# Substitutions in an antibody Fv against NADH-quinone oxidoreductase subunit C

The binder covered a surface made mostly of loops and short helical stretches, largely in the C-terminal part of NADH-quinone oxidoreductase subunit C from Desulfurobacteriaceae. Leucines and tryptophans lay there among acidic residues.

Target sequence: MRYVAPELVEKLKRTFPEAIESVEEFRGEVTVTVKKEFLLEFMRFLKVDKDFQMDMLVDVTAVDYPENEPRFVVVYHLRSLSKRHNLRVKCWAEGEEVPSVVDIWKTAEWTEREVYEMFGVRFTGRKLRKLLLPQKYPYFPLRKDFPLEGYEEPCEVWDWE

Starting Fv: VH: QVQLVQSGAEVKKPGSSVKVSCKASGYTFSKGAISWVRQAPGQGLEWIGGIIVKKDKTNYNAKFQGRVTITVDKSTTTAYMELSSLRSEDTAVYFCARLILNGISLLMNVWGQGTTVTVSS VL: DIQMTQSPSSLSASVGDRVTITCKASQSIFYALAWYQQKPGKAPKFLIYAALRLASGVPDRFSGSGSGTDFTLTISSLQPEDFATYFCQQGLSKTVTFGQGTKLEIK

The two are predicted to dock like this:
């Protein structure tokens, strides 16, 4: 399945001239970076616009750039089954947070919680609870400074059975 | 430097038992865990089971339940895997590995060199 | 138990090629996936953990991606020393399960 066509990229630029920070293409894959304050408006447009019809949020993840401010970028993989195209959207998590898209795609319920649990990025406008780790677990295992062996010994926190 | 050194190759008859040793060094053995994995000739990797050393607590792949016993000797920092009622299908290379927990993920970061066990009449 | 299915079972490629190996879990394992490289007659070598993190000493031509059920190992520019069999491994919960392996042969 291909990424959105160049004419649709131009449509995004015309529709959101202030919201888009950058557009990148690498080996046919199109990525749009959007300012945090415009994220919800941009994502609602992608969901409902007749040319985009992004009816599926495939995944939400984050990338950790420890030397950057903001440190994290949240990455959304969007798909339209009806238009048969993909789009990647990025949003820098200023203050280590972005607004939640759960009211746009209900599948974000789980994937946003995964990103929160693993990276510590918060999703505002919703309740967040960890999926697998204890709610008060003080570390984020996918941060680049999380050590391979973690902070727990198997005998201290890990119970087999 | 973490190192796991295994006992030498074994030739066994069907119906007998084999006990493979795994000597650990370079880390605090008593706080760790050991996993055992085997590989039949030309085949993939098959998890046998593991042991949390401090708790002396084992977990086995159901396929081997009842035939395998994993133990440790903390004074010699050595783990053992004993497989009984051997059959020709048990011919394989047997590996020990250091089992660690990274967040929610179990993984094996250091492996022994392997011990070949041949079961033939 | 969680089943891990690798694809392809084997493949041939030339030095310099981009190679992609996939691994599919029978149910979500979140990010709890590791990759191992095994050369003939040798023990497996720890390659990637947490689906995307490189183990120490692993060249940056190796990368991992995915979460949930679908995972990918990529070698961006194949080298002669990359001839090996690659295994994915789920490490979620009480048991460990490996994929069946992918044999990478150099043309």
């Amino acid at each position: 399945m291909r990424y959105v066509a160049p004419e649709l990229v131009e449509k995004l630029k015309r529709t959101f001239p202030e919201a888009i920070e950058s557009v990148e293409e690498f080996r046919g894959e199109v990525t749009v970076t959007v300012k945090k304050e415009f994220l919800l408006e941009f994502m609602r447009f992608l969901k409902v616009d007749k040319d985009f019809q992004m009816d599926m949020l495939v995944d939400v993840t984050a990338v950790d750039y420890p030397e950057n401010e903001p440190r994290f970028v949240v990455v959304y993989h969007l798909r339209s089954l009806s238009k048969r195209h993909n789009l990647r959207v990025k949003c820098w998590a200023e203050g280590e947070e972005v607004p939640s898209v759960v009211d746009i795609w209900k599948t974000a319920e789980w994937t946003e919680r995964e990103v929160y649990e693993m990276f510590g990025v918060r999703f505002t406008g919703r309740k967040l609870r960890k999926l697998l780790l204890p709610q008060k677990y003080p570390y984020f295992p996918l941060r680049k400074d999380f050590p391979l062996e973690g902070y727990e010994e198997p005998c201290e926190v890990w119970d087999w059975e | 430097q973490v190192q796991l050194v295994q006992s030498g190759a074994e030739v066994k008859k069907p119906g007998s038992s084999v006990k493979v040793s795994c000597k650990a060094s370079g880390y605090t053995f008593s706080k760790g865990a050991i996993s055992w994995v085997r590989q039949a000739p030309g085949q993939g990797l098959e998890w046998i089971g593991g042991i949390i050393v401090k708790k002396d607590k084992t977990n086995y792949n159901a396929k081997f339940q009842g035939r395998v016993t994993i133990t440790v000797d903390k004074s010699t920092t050595t783990a053992y895997m004993e497989l009984s009622s051997l059959r020709s299908e048990d011919t394989a290379v047997y590996f020990c590995a250091r089992l660690i927990l990274n967040g929610i993920s179990l993984l094996m970061n250091v492996w022994g060199q392997g011990t070949t066990v041949t079961v033939s009449s | 138990d969680i089943q891990m299915t690798q694809s392809p079972s084997s493949l041939s490629a030339s030095v310099g090629d981009r190679v992609t190996i996939t691994c599919k879990a029978s149910q979500s394992i979140f990010y709890a996936l590791a990759w191992y490289q095994q050369k003939p007659g040798k023990a497996p070598k720890f390659l990637i953990y947490a689906a995307l993190r490189l183990a120490s000493g692993v060249p940056d031509r190796f990368s991992g991606s995915g979460s949930g059920t679908d995972f990918t190992l990529t070698i961006s520019s194949l080298q002669p020393e990359d001839f090996a069999t690659y295994f994915c491994q789920q490490g979620l919960s009480k048991t460990v399960t490996f994929g069946q392996g992918t044999k990478l042969e150099i043309k």

Every statement about binding here came from computed structures, and nothing was measured. Residues are numbered sequentially along each chain, not by an antibody scheme. Binder residues are marked heavy or light, and all others belong to the target.

## Step 1: light Y49S/A50K

Light Tyr49, in the framework, rested against target Leu148, while light Ala50 in CDR-L2 grazed Leu142. Changing them to serine and lysine brought a large predicted loss, and the complex could not be modelled reliably. Lost aromatic cover or crowding by the lysine could have been responsible.

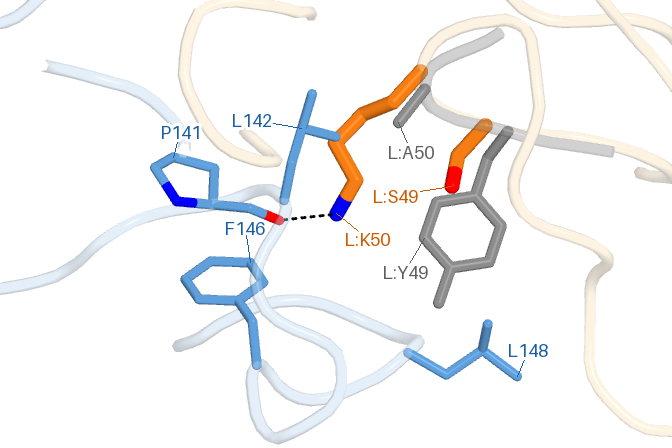
Light Y49S/A50K near target Pro141, Leu142, Phe146 and Leu148, with old side chains gray, new ones orange and target residues blue. These views use one predicted model apiece and draw its polar contacts as dashes; some don't hold up in repeat predictions, and the text doesn't count them.

## Step 2: light F30L/Y49L

Leucine replaced both light Phe30 in CDR-L1, which touched target Trp110, Leu131 and Leu132, and light Tyr49 beside Leu148. The variant was predicted to bind far more weakly. With no dependable placement on the target, it suggested only that aliphatic bulk could not stand in for at least one of the rings.

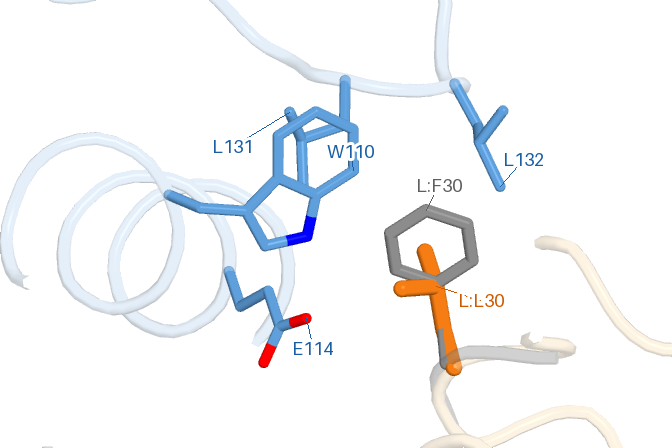
Light F30L beside target Trp110, Glu114, Leu131 and Leu132.

## Step 3: heavy N59Y / light Y31I

Heavy Asn59 in CDR-H2, lying against target Trp160, became tyrosine. Light Tyr31 in CDR-L1, which met Met118, Pro141 and Leu142, became isoleucine. The pair underperformed severely in silico. Its binding geometry was too uncertain to interpret, and neither substitution could be blamed alone.

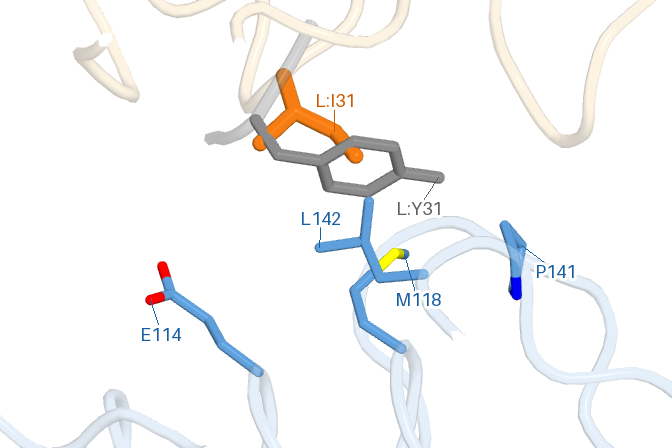
Light Y31I with target Glu114, Met118, Pro141 and Leu142.

## Step 4: light R53Q

Light Arg53 in CDR-L2 hydrogen-bonded to the backbone of target Arg143, Lys144 and Phe146 and lay along Lys144. Glutamine here made a poorer predicted binder. It only brushed Leu142, probably being too short for the old hydrogen bonds and too polar to compensate through hydrophobic contact.

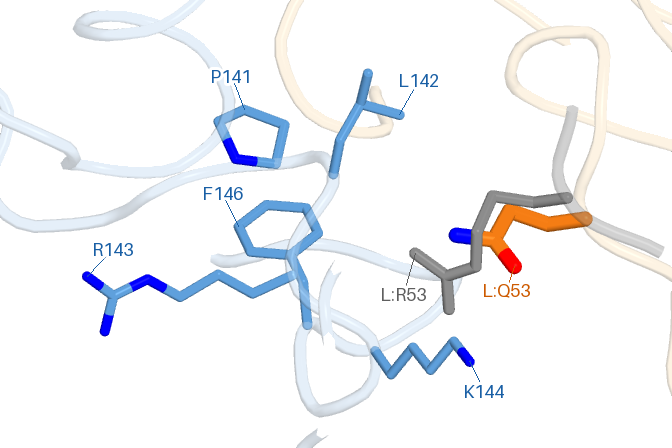
Light R53Q beside target Leu142, Arg143, Lys144 and Phe146.

## Step 5: heavy I52F

Phenylalanine replaced heavy Ile52, a CDR-H2 residue nestled against target Cys155, Trp158 and Trp160. Predicted binding was about the same, and isoleucine stayed. The ring reached Pro154 but left Trp160, apparently an even trade.

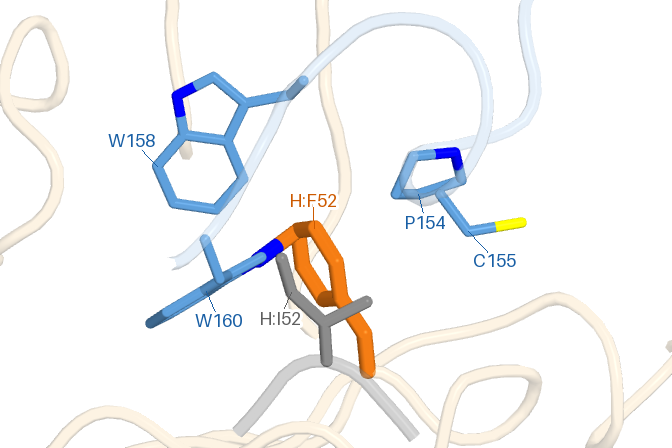
Heavy I52F among target Pro154, Cys155, Trp158 and Trp160.

## Step 6: heavy I104V

Heavy Ile104 in CDR-H3, touching target Leu132 and Leu133, was shortened to valine. This made little difference in silico, so the starting design remained the parent sequence. Valine reached the same leucines, suggesting that the extra methyl group contributed little.

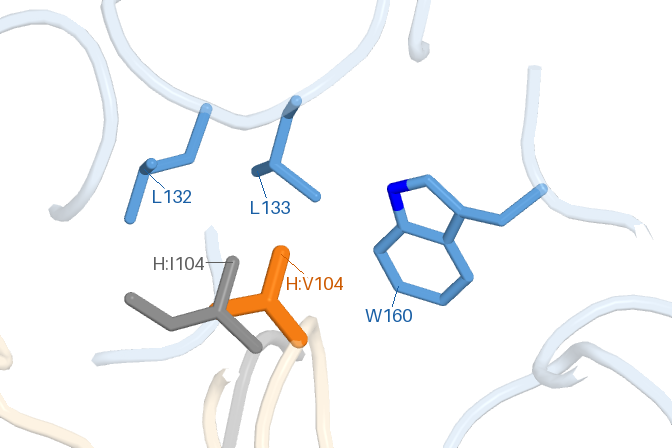
Heavy I104V with target Leu132, Leu133 and Trp160.

## Step 7: heavy K55N

Heavy Lys55 in CDR-H2 leaned on target Cys155 and formed a salt bridge with Asp159. Its replacement by asparagine gave a predicted gain, and heavy K55N entered the parent sequence.

The asparagine lost the salt bridge and only skimmed Cys155. However, heavy Lys54 now paired with target Glu153, and heavy Thr58 made a backbone-to-backbone hydrogen bond with Glu161. A smaller side chain may have let the loop settle into interactions worth more than the original ion pair.

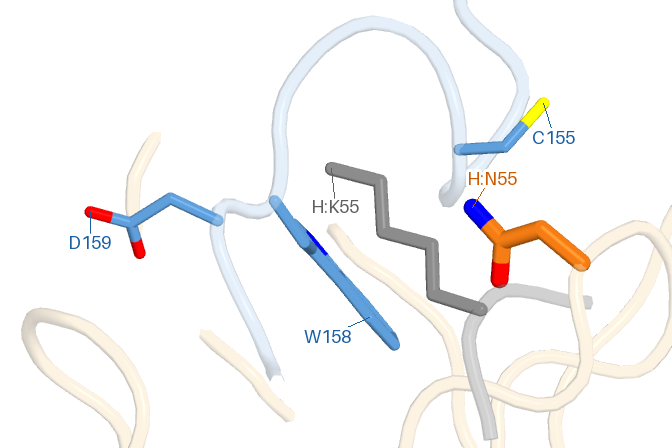
Heavy K55N near target Cys155, Trp158 and Asp159.

## Step 8: heavy I52L/K54S

Heavy Ile52, now contacting target Pro154, Cys155, Trp158 and Trp160, became leucine. Heavy Lys54, which bridged to Glu153 and touched Cys155, became serine. The result underperformed the new parent sequence in silico.

Leucine lost Cys155, and serine scarcely reached it. Contacts from heavy Ala33 to Trp158 and heavy Thr58 to Glu161 also disappeared. Losing the lysine's salt bridge on this acidic stretch was a plausible cause, though the change in side-chain branching could have contributed.

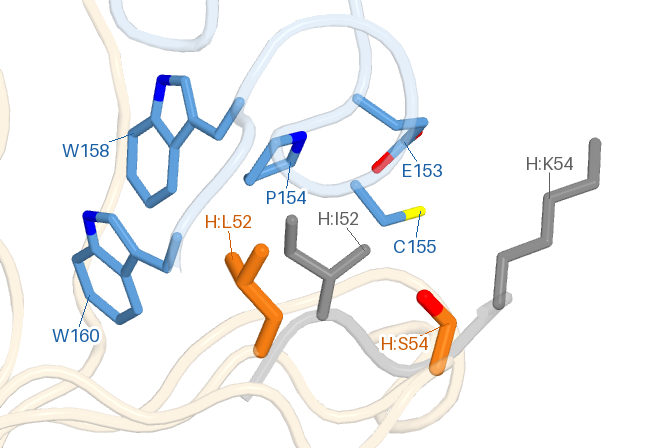
Heavy I52L/K54S with target Glu153, Pro154, Cys155, Trp158 and Trp160.

## Step 9: light A50G/R53L

Light Ala50, in marginal contact with target Leu142, became glycine. Light Arg53, then lying along Lys144 and hydrogen-bonded to the backbone of Arg143 and Lys144, became leucine. This variant was predicted to bind more tightly, and both substitutions were carried forward.

Glycine still only grazed Leu142, but leucine sat against both Leu142 and Lys144. The heavy chain gained packing too: heavy Arg98 with Glu149, heavy Ile104 with Met118, and heavy Asn109 with Leu148. Hydrophobic contact may have repaid the lost hydrogen bonds as glutamine could not, or glycine may have allowed a closer approach. The two effects were not separated.

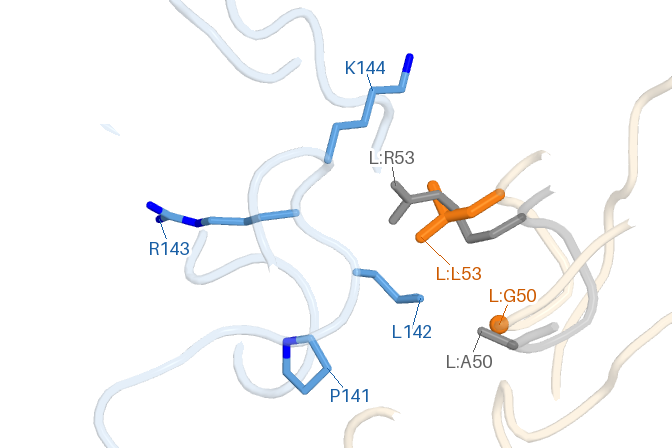
Light A50G/R53L beside target Pro141, Leu142, Arg143 and Lys144.

## Step 10: heavy L101Y

Tyrosine replaced heavy Leu101 in CDR-H3, which covered target Val157 and Trp158. Predicted binding was essentially unchanged, and the substitution was not kept. Tyrosine held the same partners, and shifts elsewhere seemed to cancel. For example, light Ser67 gained a hydrogen bond to Glu114 while heavy Lys31 lost its salt bridge to Glu153.

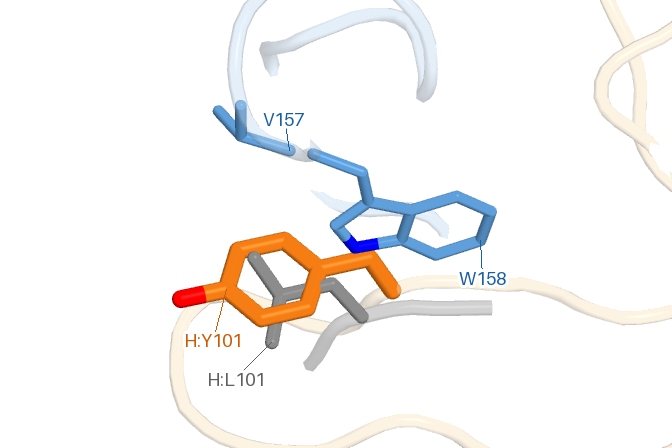
Heavy L101Y with target Val157 and Trp158.

## Step 11: heavy N55Y

Heavy Asn55, just within reach of target Cys155, was changed to tyrosine. A predicted loss followed, so asparagine stayed. The ring pressed against Cys155, but heavy Lys54 lost that contact, and packing lapsed between heavy Arg98 and Glu149 and between light Leu53 and Lys144. Both lysine and tyrosine had now engaged Cys155 and fared worse than asparagine, suggesting that bulk here disturbed the wider fit.

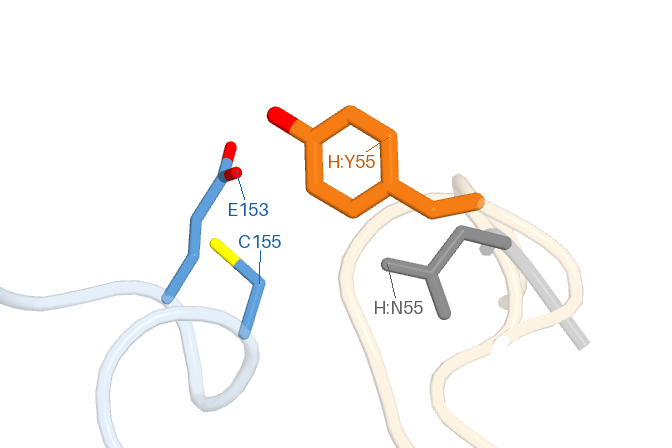
Heavy N55Y near target Glu153 and Cys155.

## Step 12: heavy N102L/N109F

In CDR-H3, heavy Asn102 touched target Phe146 and hydrogen-bonded to the backbone of Pro147 and Leu148, while heavy Asn109 adjoined Leu148. Substituting leucine and phenylalanine produced a far poorer predicted binder, for which no trustworthy complex emerged. A leucine side chain cannot make those hydrogen bonds, and phenylalanine may have crowded Leu148, so either could have been at fault.

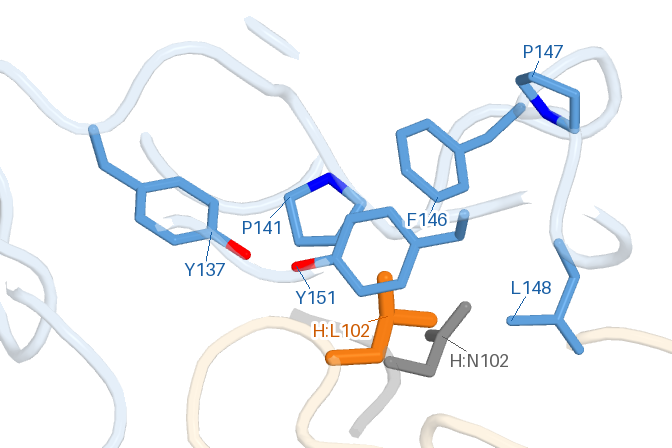
Heavy N102L among target residues including Phe146, Pro147 and Leu148.

## Step 13: heavy L106E

Heavy Leu106 in CDR-H3, resting on target Trp158, became glutamate. The variant was predicted to bind more weakly. Glutamate found no lasting partner, and its neighbours rearranged: heavy Asn59 gained Trp158, but heavy Ala33 lost it and heavy Ile52 lost Trp160. A carboxylate probably suited neither the tryptophan's nonpolar face nor the acidic tail around it.

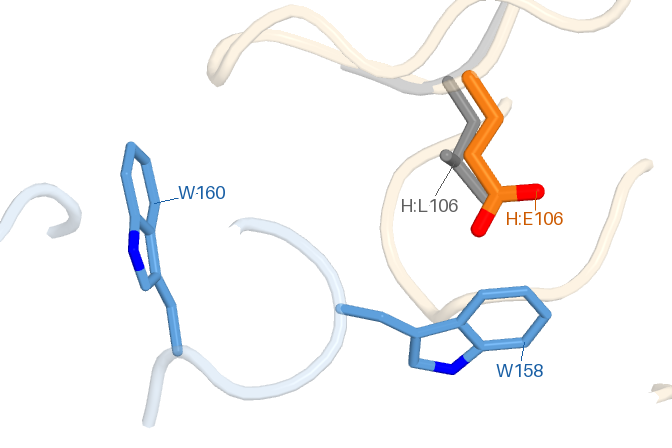
Heavy L106E beside target Trp158 and Trp160.

## Step 14: heavy N59P/L99F

Proline replaced heavy Asn59, next to target Trp160, and phenylalanine replaced heavy Leu99, which spanned Trp158 and Trp160 from CDR-H3. The predicted loss was large.

Both new residues contacted Trp158, and neither held Trp160. Light Tyr31 also lost a hydrogen bond to Thr61, and light Lys94 a salt bridge to Asp159. Proline's constrained backbone or the larger ring may have displaced the target's tail.

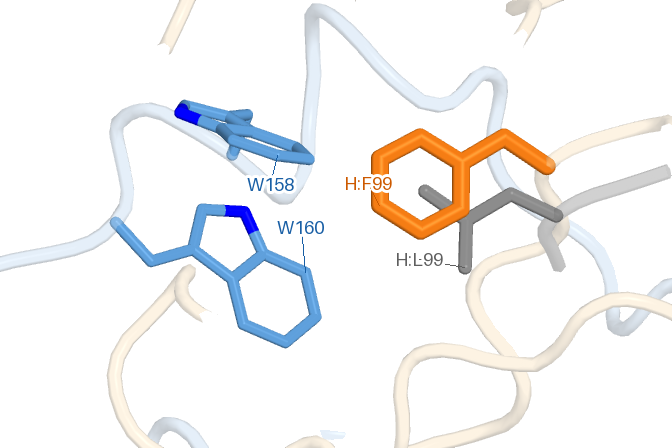
Heavy L99F with target Trp158 and Trp160.

## Step 15: heavy L107N

Heavy Leu107 in CDR-H3, which lay against target Leu148, became asparagine. This substitution alone underperformed by a wide margin in silico and left the binding arrangement unresolved. Because the two side chains are similar in size, polarity was the likely problem, either against Leu148 or in supporting the loop's shape.

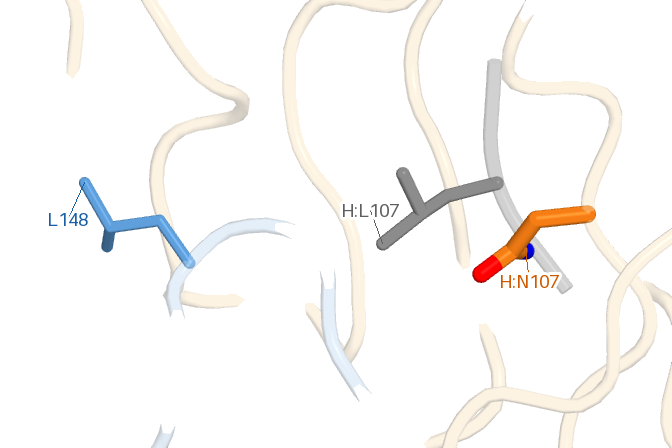
Heavy L107N beside target Leu148.

## The final design

The best design carried heavy K55N and light A50G/R53L. It was a far better predicted binder than the starting Fv, and its interface was modelled with confidence.

Final Fv: VH: QVQLVQSGAEVKKPGSSVKVSCKASGYTFSKGAISWVRQAPGQGLEWIGGIIVKNDKTNYNAKFQGRVTITVDKSTTTAYMELSSLRSEDTAVYFCARLILNGISLLMNVWGQGTTVTVSS VL: DIQMTQSPSSLSASVGDRVTITCKASQSIFYALAWYQQKPGKAPKFLIYGALLLASGVPDRFSGSGSGTDFTLTISSLQPEDFATYFCQQGLSKTVTFGQGTKLEIK

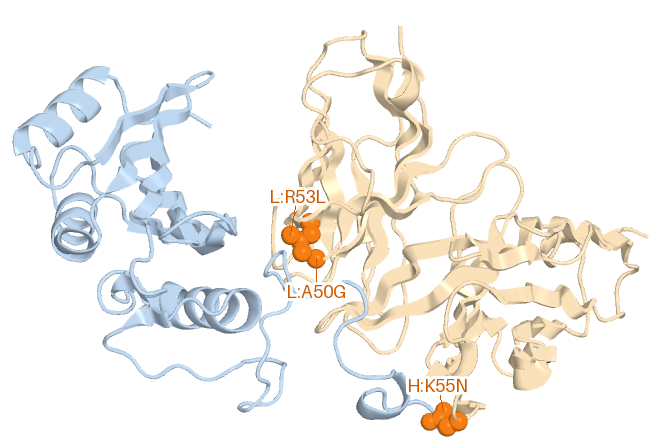
The whole final complex, with the target pale blue, the binder pale orange, and the side chains changed by heavy K55N and light A50G/R53L as orange spheres.

## What this target wants

The predictions favored nonpolar cover over three regions. Target Trp158 and Trp160 were held by heavy Ile52, Leu99, Leu101 and Leu106. Target Leu148 was enclosed by heavy Ile100 and Leu107 with light Phe46 and Tyr49. The patch including Trp110, Met118 and Leu132 met light Phe30, light Tyr31 and heavy Ile104. Single substitutions supported the leucines at heavy 106 and 107 most directly, while heavy 52 and 101 tolerated aromatic rings and heavy 104 tolerated valine.

Around these regions, the models favored compact asparagine at heavy 55, and leucine at light 53 together with glycine at light 50. The best design also kept positive charges facing Glu149 and Glu153, and heavy Asn102 bonded to the target backbone.

The predictions argued against acidic or polar replacements for heavy Leu106 and Leu107, bulk at heavy 55, and glutamine at light 53. On evidence from paired substitutions only, they also discouraged removing the rings at light 30, 31 and 49 or disturbing heavy Lys54, Asn59, Leu99, Asn102 and Asn109.